The site on this target, a DUF1330 domain-containing protein, poses a problem of mixed chemistry. It is largely helical, with small alanine, valine and threonine side chains lying among acidic residues and arginines, and a loop and strands alongside. A binder, here a nanobody, has to cover modest patches of nonpolar surface while accommodating charges of both signs. All the structures and binding effects described here come from computation, and none has been measured at the bench.

The target sequence is: MKSFIATYDIEAAPGDPHNTFLEAAVARGWTDTLRVGDRSERLPNSTLIGNFRNLDDAHRSFEAAITDANETMSPATLTVERRYIVERASGGRLLARKTQWVKRNIARLNSLLRPKARKEGRDAK

The starting nanobody is: QLQLVESGGGLVQAGGSMRLSCAASRNIGDYVVGWHRQAPGKQRELVAKIFRSFPYYADSVKGRFTISRDNTKNTVYLQMNSLKVEDTAVYYCAATNYYTGEQYWGQGTQVTVSS

Here is the predicted structure of the unmutated complex.
Amino acid sequence: MKSFIATYDIEAAPGDPHNTFLEAAVARGWTDTLRVGDRSERLPNSTLIGNFRNLDDAHRSFEAAITDANETMSPATLTVERRYIVERASGGRLLARKTQWVKRNIARLNSLLRPKARKEGRDAK
Amino acid sequence: QLQLVESGGGLVQAGGSMRLSCAASRNIGDYVVGWHRQAPGKQRELVAKIFRSFPYYADSVKGRFTISRDNTKNTVYLQMNSLKVEDTAVYYCAATNYYTGEQYWGQGTQVTVSS
Repeated sequence: MKSFIATYDIEAAPGDPHNTFLEAAVARGWTDTLRVGDRSERLPNSTLIGNFRNLDDAHRSFEAAITDANETMSPATLTVERRYIVERASGGRLLARKTQWVKRNIARLNSLLRPKARKEGRDAK
Repeated sequence: QLQLVESGGGLVQAGGSMRLSCAASRNIGDYVVGWHRQAPGKQRELVAKIFRSFPYYADSVKGRFTISRDNTKNTVYLQMNSLKVEDTAVYYCAATNYYTGEQYWGQGTQVTVSS
């Protein structure tokens, strides 16, 4: 299995085409979430990753998700205006607007104000 | 904690049909829920999964098996038609939280297809 990243544009349409496509794609092995250490980080908008045997299988899976989403949206139509799918190399970086400083200080402040009620997120994939 | 209870397994003749159920102890809307199977001496393999209203099937079962869910009962079903001897396995229900990656498994139910 190899890792792939897809980025795409969806034309505006009735029926929430972005979310419908995302749900169809998730069912077919795509995700908009990347594990970074012990946390899950959301990928940029219209960006998915998935594991497939090869590039052709990644494309077939992406196309199948379009078909599935269109069946759900009928008679409205979902159109992927463009897409780019490439094998994802190791060593990628995910950077977010919120800095390490903000994250560190928010965690410190939270521990002083009240204990957390939820578990960390250390459960399996 | 999410608990999964499978039911519906048993003996069936080749060409027959069987329906498996996976009842969850709470809402599964944020879970990818699916069925895996393990035949003796083989590795466990994905059979089918569903997220929200979208199913996915392994090639070996397409057109014969149908996965569905009933949100009012927190239950996922696997309808198995045109069963073959090679479908004989222990079938496990699994649920993975899409956001956290937490994964839960049922105890399994035996499906035996006789010729």

At the outset, the binder's CDR2 lays F51, R52, F54 and Y56 against the target's helices. From CDR3, Y98 reaches the target loop around D32, and the backbone of Y99 hydrogen-bonds to target S40. This design is the first baseline, and each mutant is built on and compared with the best design so far.

S53R, in CDR2, leaves predicted affinity about where it is. The serine only grazes target T72, whereas the arginine rests against it, hydrogen-bonds to target T20 and forms a salt bridge with target E23. The cost of desolvating and ordering a long, charged side chain may cancel those gains. Serine stays.

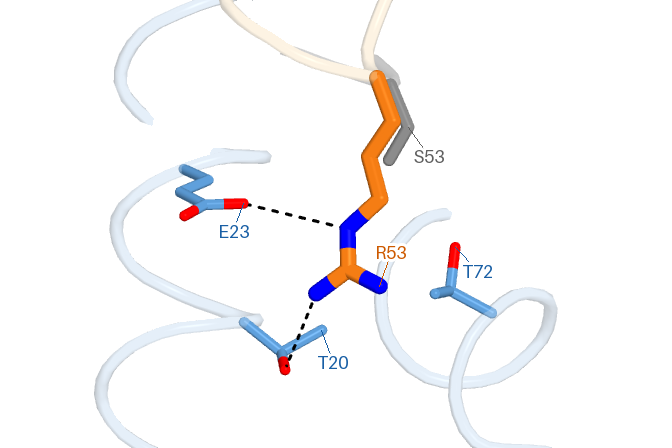
S53R is shown near target T20, E23 and T72, with the old side chain gray, the new one orange and the target residues blue. Dashes in these pictures mark polar contacts in a single prediction; a bond that most other predictions lack is treated as absent in the text.

F54R is predicted to bind far more weakly. The binder's phenylalanine bridges two helical stretches of the target, touching T20, E23 and A24 on one and D68, A69 and T72 on the other. With arginine there is no reliable placement of the nanobody. Despite the acids nearby, this spot probably needs a nonpolar ring over its alanines and threonines.

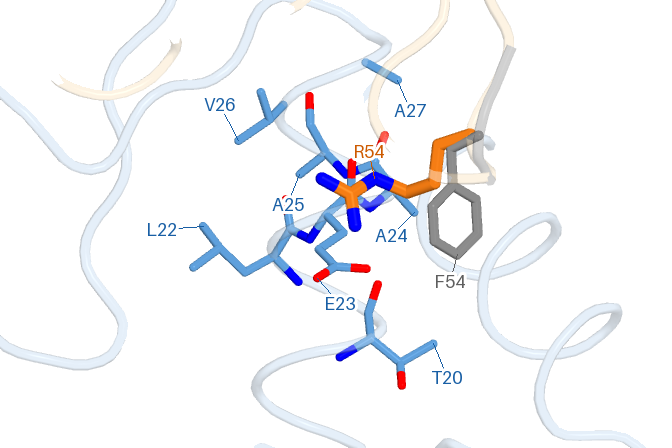
F54R is laid onto the baseline pose, beside target residues including T20, E23, A24 and A27.

Combining F54K with Y99T also scores far below the baseline. The parent has the F54 ring on the helices and the Y99 backbone bonded to target S40, but the mutant's pose is too uncertain to read contacts from. Losing the ring is the likelier cause given F54R, though the pair cannot be separated here.

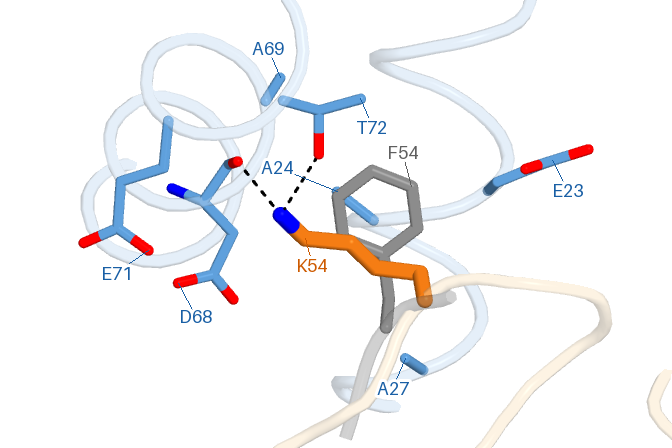
F54K is shown among target E23, A24, A27, D68, A69 and T72.

With F51V and Y99R together, the modelled interaction gets weaker. Valine still touches target E23, V26 and A27, as the phenylalanine does, but the nanobody shifts, and the backbone at binder position 99 bonds to target R42 instead of S40. Binder Y98 gives up its packing against target T31 and its hydrogen bonds to D32 while engaging E23, and binder Y56 picks up target A27. Either change could drive this rearrangement.

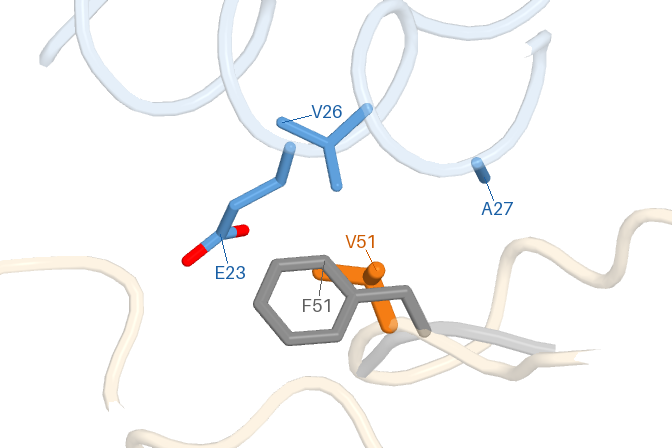
F51V is shown against target E23, V26 and A27.

F51R decreases predicted affinity sharply. The original ring covers target V26 and A27 and leans on E23, while the arginine mutant finds no convincing docked position. Arginine could in principle pair with that glutamate, but putting a charge over valine and alanine is presumably too costly.

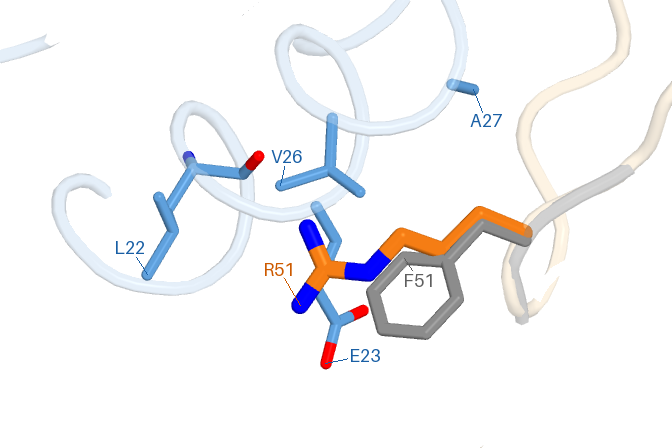
F51R is superimposed on the baseline pose, with target L22, E23, V26 and A27.

T96E, in CDR3, scores level with the baseline. The pose moves, but neither threonine nor glutamate makes a lasting contact with the target, so the added charge appears to have no partner. The change is not kept.

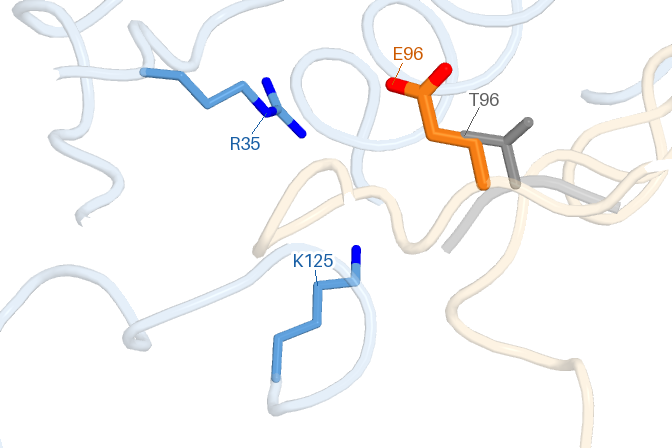
T96E is shown with target R35 and K125.

Y98K is predicted to bind much more tightly. The tyrosine lies against target V26, T31 and D32, hydrogen-bonding to T31 and to both the side chain and backbone of D32. Lysine keeps the V26 contact and trades the rest for a salt bridge with D32, while the backbone of binder T100 gains a hydrogen bond to target S40. Its shape seems well matched to this spot, with a hydrocarbon stem for the valine and a positive tip for the aspartate. This mutant becomes the baseline.

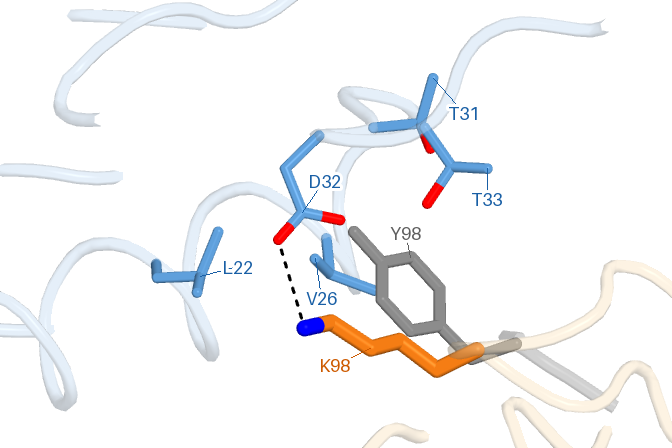
Y98K is shown beside target L22, V26, T31, D32 and T33.

Making F54T and K98L together greatly weakens the modelled interaction, and the complex no longer has a dependable geometry. Threonine is probably too small to span the target helices as binder F54 does, and leucine cannot replace the lysine's salt bridge to target D32. Both losses may contribute.

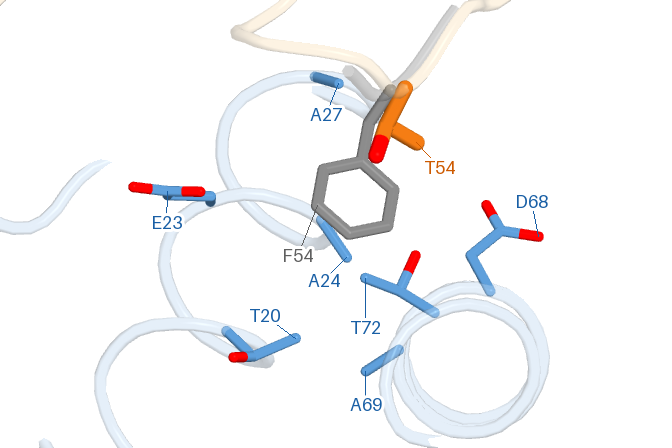
F54T is overlaid on the baseline pose, near target residues including E23, A24, D68, A69 and T72.

Y99R on its own is predicted to impair binding severely. In this baseline the tyrosine only brushes target T33 and S40, and the arginine actually makes a backbone hydrogen bond to S40, so the contacts do not explain the loss. The result does warn against blaming valine alone in the earlier mutant with F51V and Y99R.

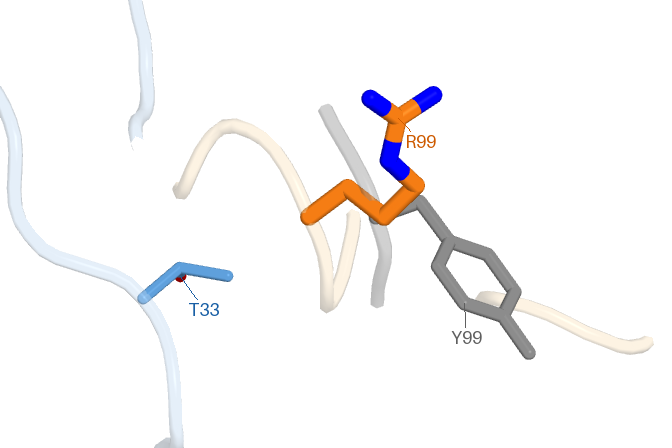
Y99R is shown next to target T33.

S53R paired with N97E makes no appreciable difference to predicted affinity. Where the serine has no stable contact, arginine again reaches target T20, E23 and T72, and binder position 97 stays free of the target as either residue. Once more an attractive salt bridge comes with no evident gain, and neither change is carried forward.

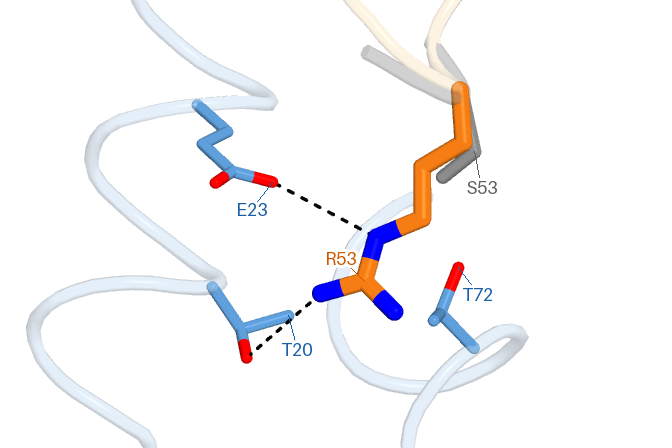
S53R is shown with target T20, E23 and T72.

T96E, now in the K98 background, again scores about the same as the baseline. Neither side chain holds a contact with the target, which suggests that this position lies outside the working interface. Threonine is retained.

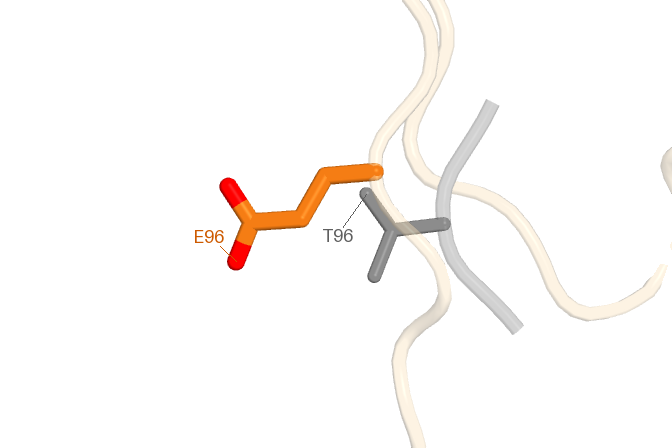
T96E is shown with no target residue close enough to draw.

Predicted affinity decreases when K49I is combined with N97Y. Binder K49 skims target A27 and G29, isoleucine skims only A27, and position 97 remains unengaged. The losses appear elsewhere, as binder K98 comes off target V26 and binder T100 loses its backbone bond to target S40. One or both changes may alter how CDR3 sits.

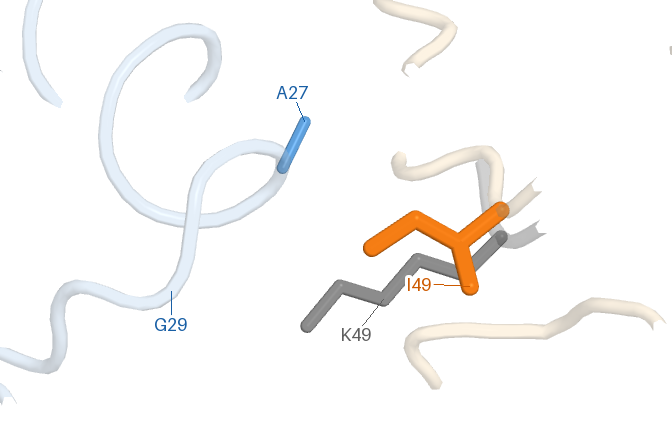
K49I is shown near target A27 and G29.

Y56I leaves the modelled interaction essentially unchanged. The tyrosine rests on target R28, and isoleucine keeps that contact while adding A27. The backbone of binder K98 gains a hydrogen bond to target T31 as that of binder T100 loses its bond to target S40. An aromatic ring seems dispensable at position 56, but with no gain the baseline keeps tyrosine.

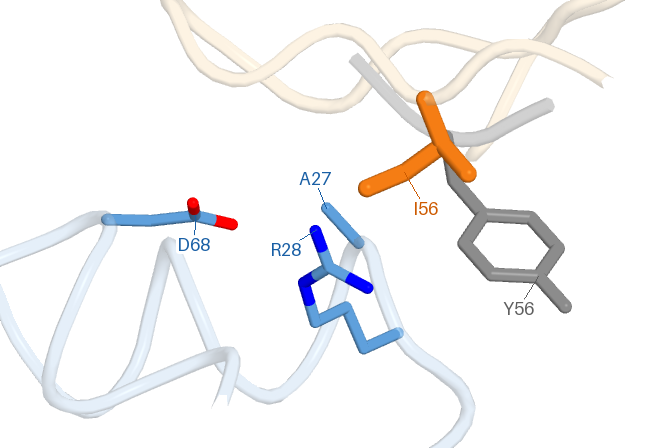
Y56I is shown with target A27, R28 and D68.

Y56R scores far below the baseline. The new arginine still lies against target R28, but that now brings two positive charges together. The bond from binder T100 to target S40 also disappears, yet Y56I loses it without penalty, so repulsion is the better explanation.

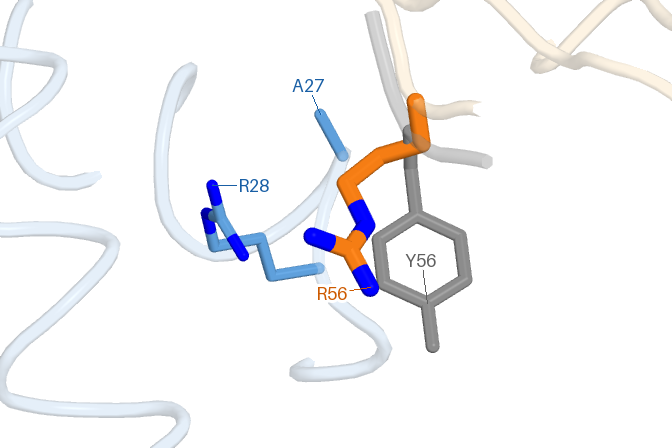
Y56R is shown beside target A27 and R28.

G29N in CDR1 together with E102D in CDR3 is predicted to improve binding. Neither binder position has a persistent target contact before or after, so direct contacts offer no explanation. An effect on loop conformation is possible, since replacing glycine restricts the backbone and aspartate holds its charge closer to the chain, but neither change can be credited individually. Both enter the baseline alongside K98.

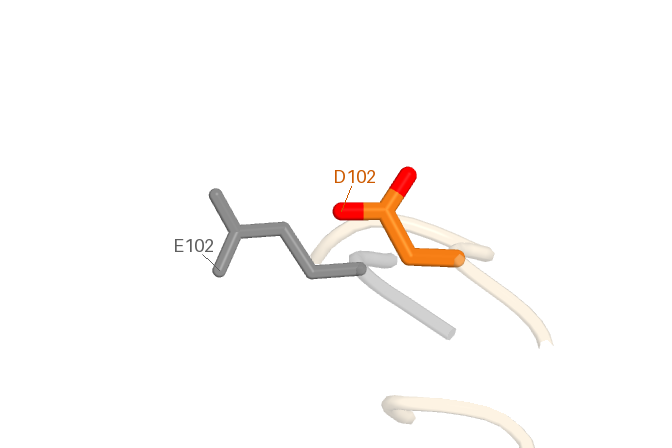
E102D is shown with no target residue near enough to appear.

With F51M, the modelled interaction gets much weaker. The phenylalanine's packing against target E23, V26 and A27 gives way to a complex with no trustworthy pose. Methionine is also nonpolar, so hydrophobicity alone seems insufficient. Its flexibility may be the trouble, since the smaller but stiffer valine does keep those contacts in the earlier double mutant.

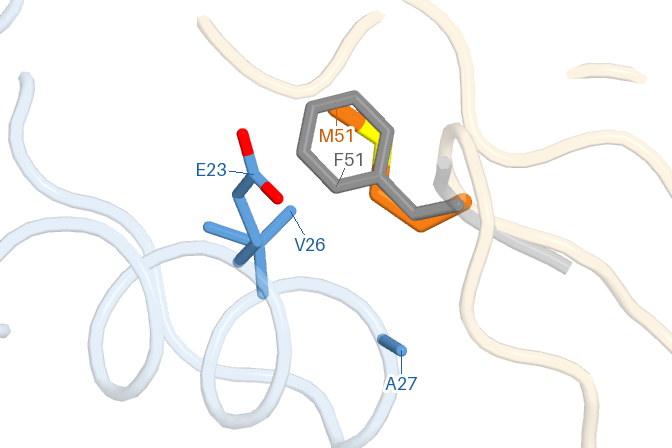
F51M is shown against target E23, V26 and A27.

The mutant carrying R52K and K98Y is predicted to bind far more weakly. Lysine at binder position 52 still touches target E23 but lacks the arginine's salt bridge. The restored tyrosine lies against target V26 and T31 and hydrogen-bonds to D32 in place of the ion pair. The earlier Y98K result suggests that the reversion accounts for much of the loss, leaving the cost of R52K unknown.

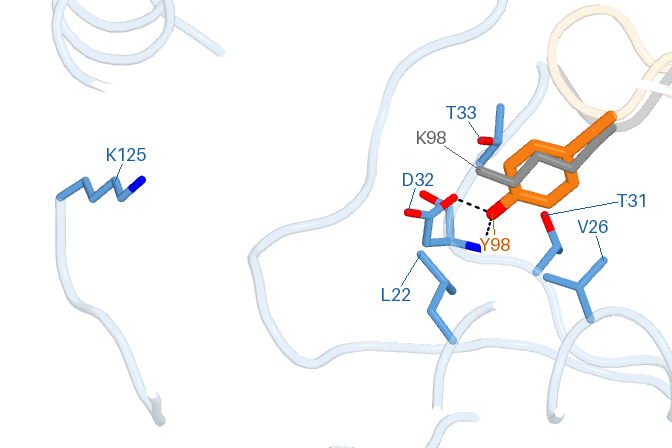
K98Y is shown with target residues including V26, T31, D32 and T33.

F54I brings a large decrease in predicted affinity. The baseline ring touches target E23, A24, D68, A69 and T72, and with isoleucine the nanobody cannot be placed with any certainty. Because this change adds no charge or polarity, it suggests that the reach and flat face of phenylalanine are what every replacement here has lacked.

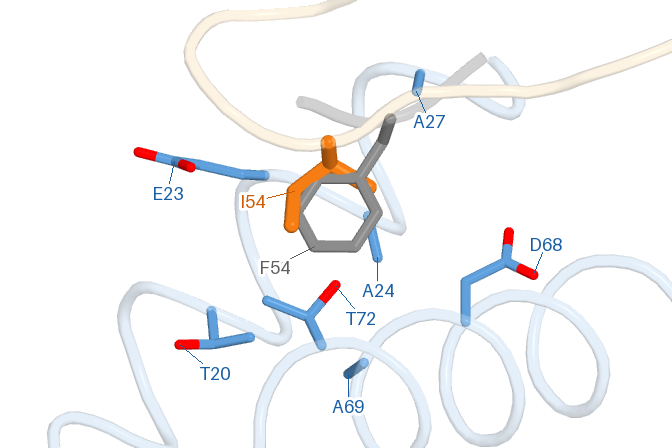
F54I is shown among target residues including E23, A24, D68, A69 and T72.

The best design overall carries G29N, Y98K and E102D. It scores far above the starting nanobody, and its interface is predicted with confidence.

Its sequence is: QLQLVESGGGLVQAGGSMRLSCAASRNINDYVVGWHRQAPGKQRELVAKIFRSFPYYADSVKGRFTISRDNTKNTVYLQMNSLKVEDTAVYYCAATNKYTGDQYWGQGTQVTVSS

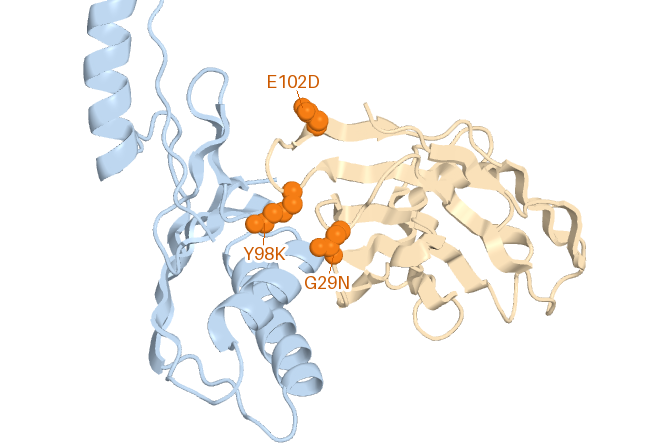
The whole final complex is shown with the target pale blue, the binder pale orange and the side chains changed by G29N, Y98K and E102D as orange spheres.

For this target, the predictions favor a pair of rings on the helices, flanked by well-placed positive charges. Binder F51 covers target V26 and A27, binder F54 spans the surface around target A24 and A69, and no mutant replacing either matches its baseline. Binder position 98 does best with lysine, which lies along target V26 and pairs with D32. Binder R52 pairs with target E23 and is worth keeping, though it is never tested alone. Against target R28, binder position 56 suits an uncharged packing residue, either tyrosine or isoleucine. Binder Y99 is best left in place, and N29 and D102 are favored as a pair for reasons the contacts do not reveal.

The predictions argue against adding positive charge indiscriminately: arginine at binder position 51, 54, 56 or 99 is heavily penalized. They also disfavor treating the phenylalanines as generic hydrophobic residues, and they show no clear reward for extra polar contacts from binder position 53 or an unpartnered acid at position 96.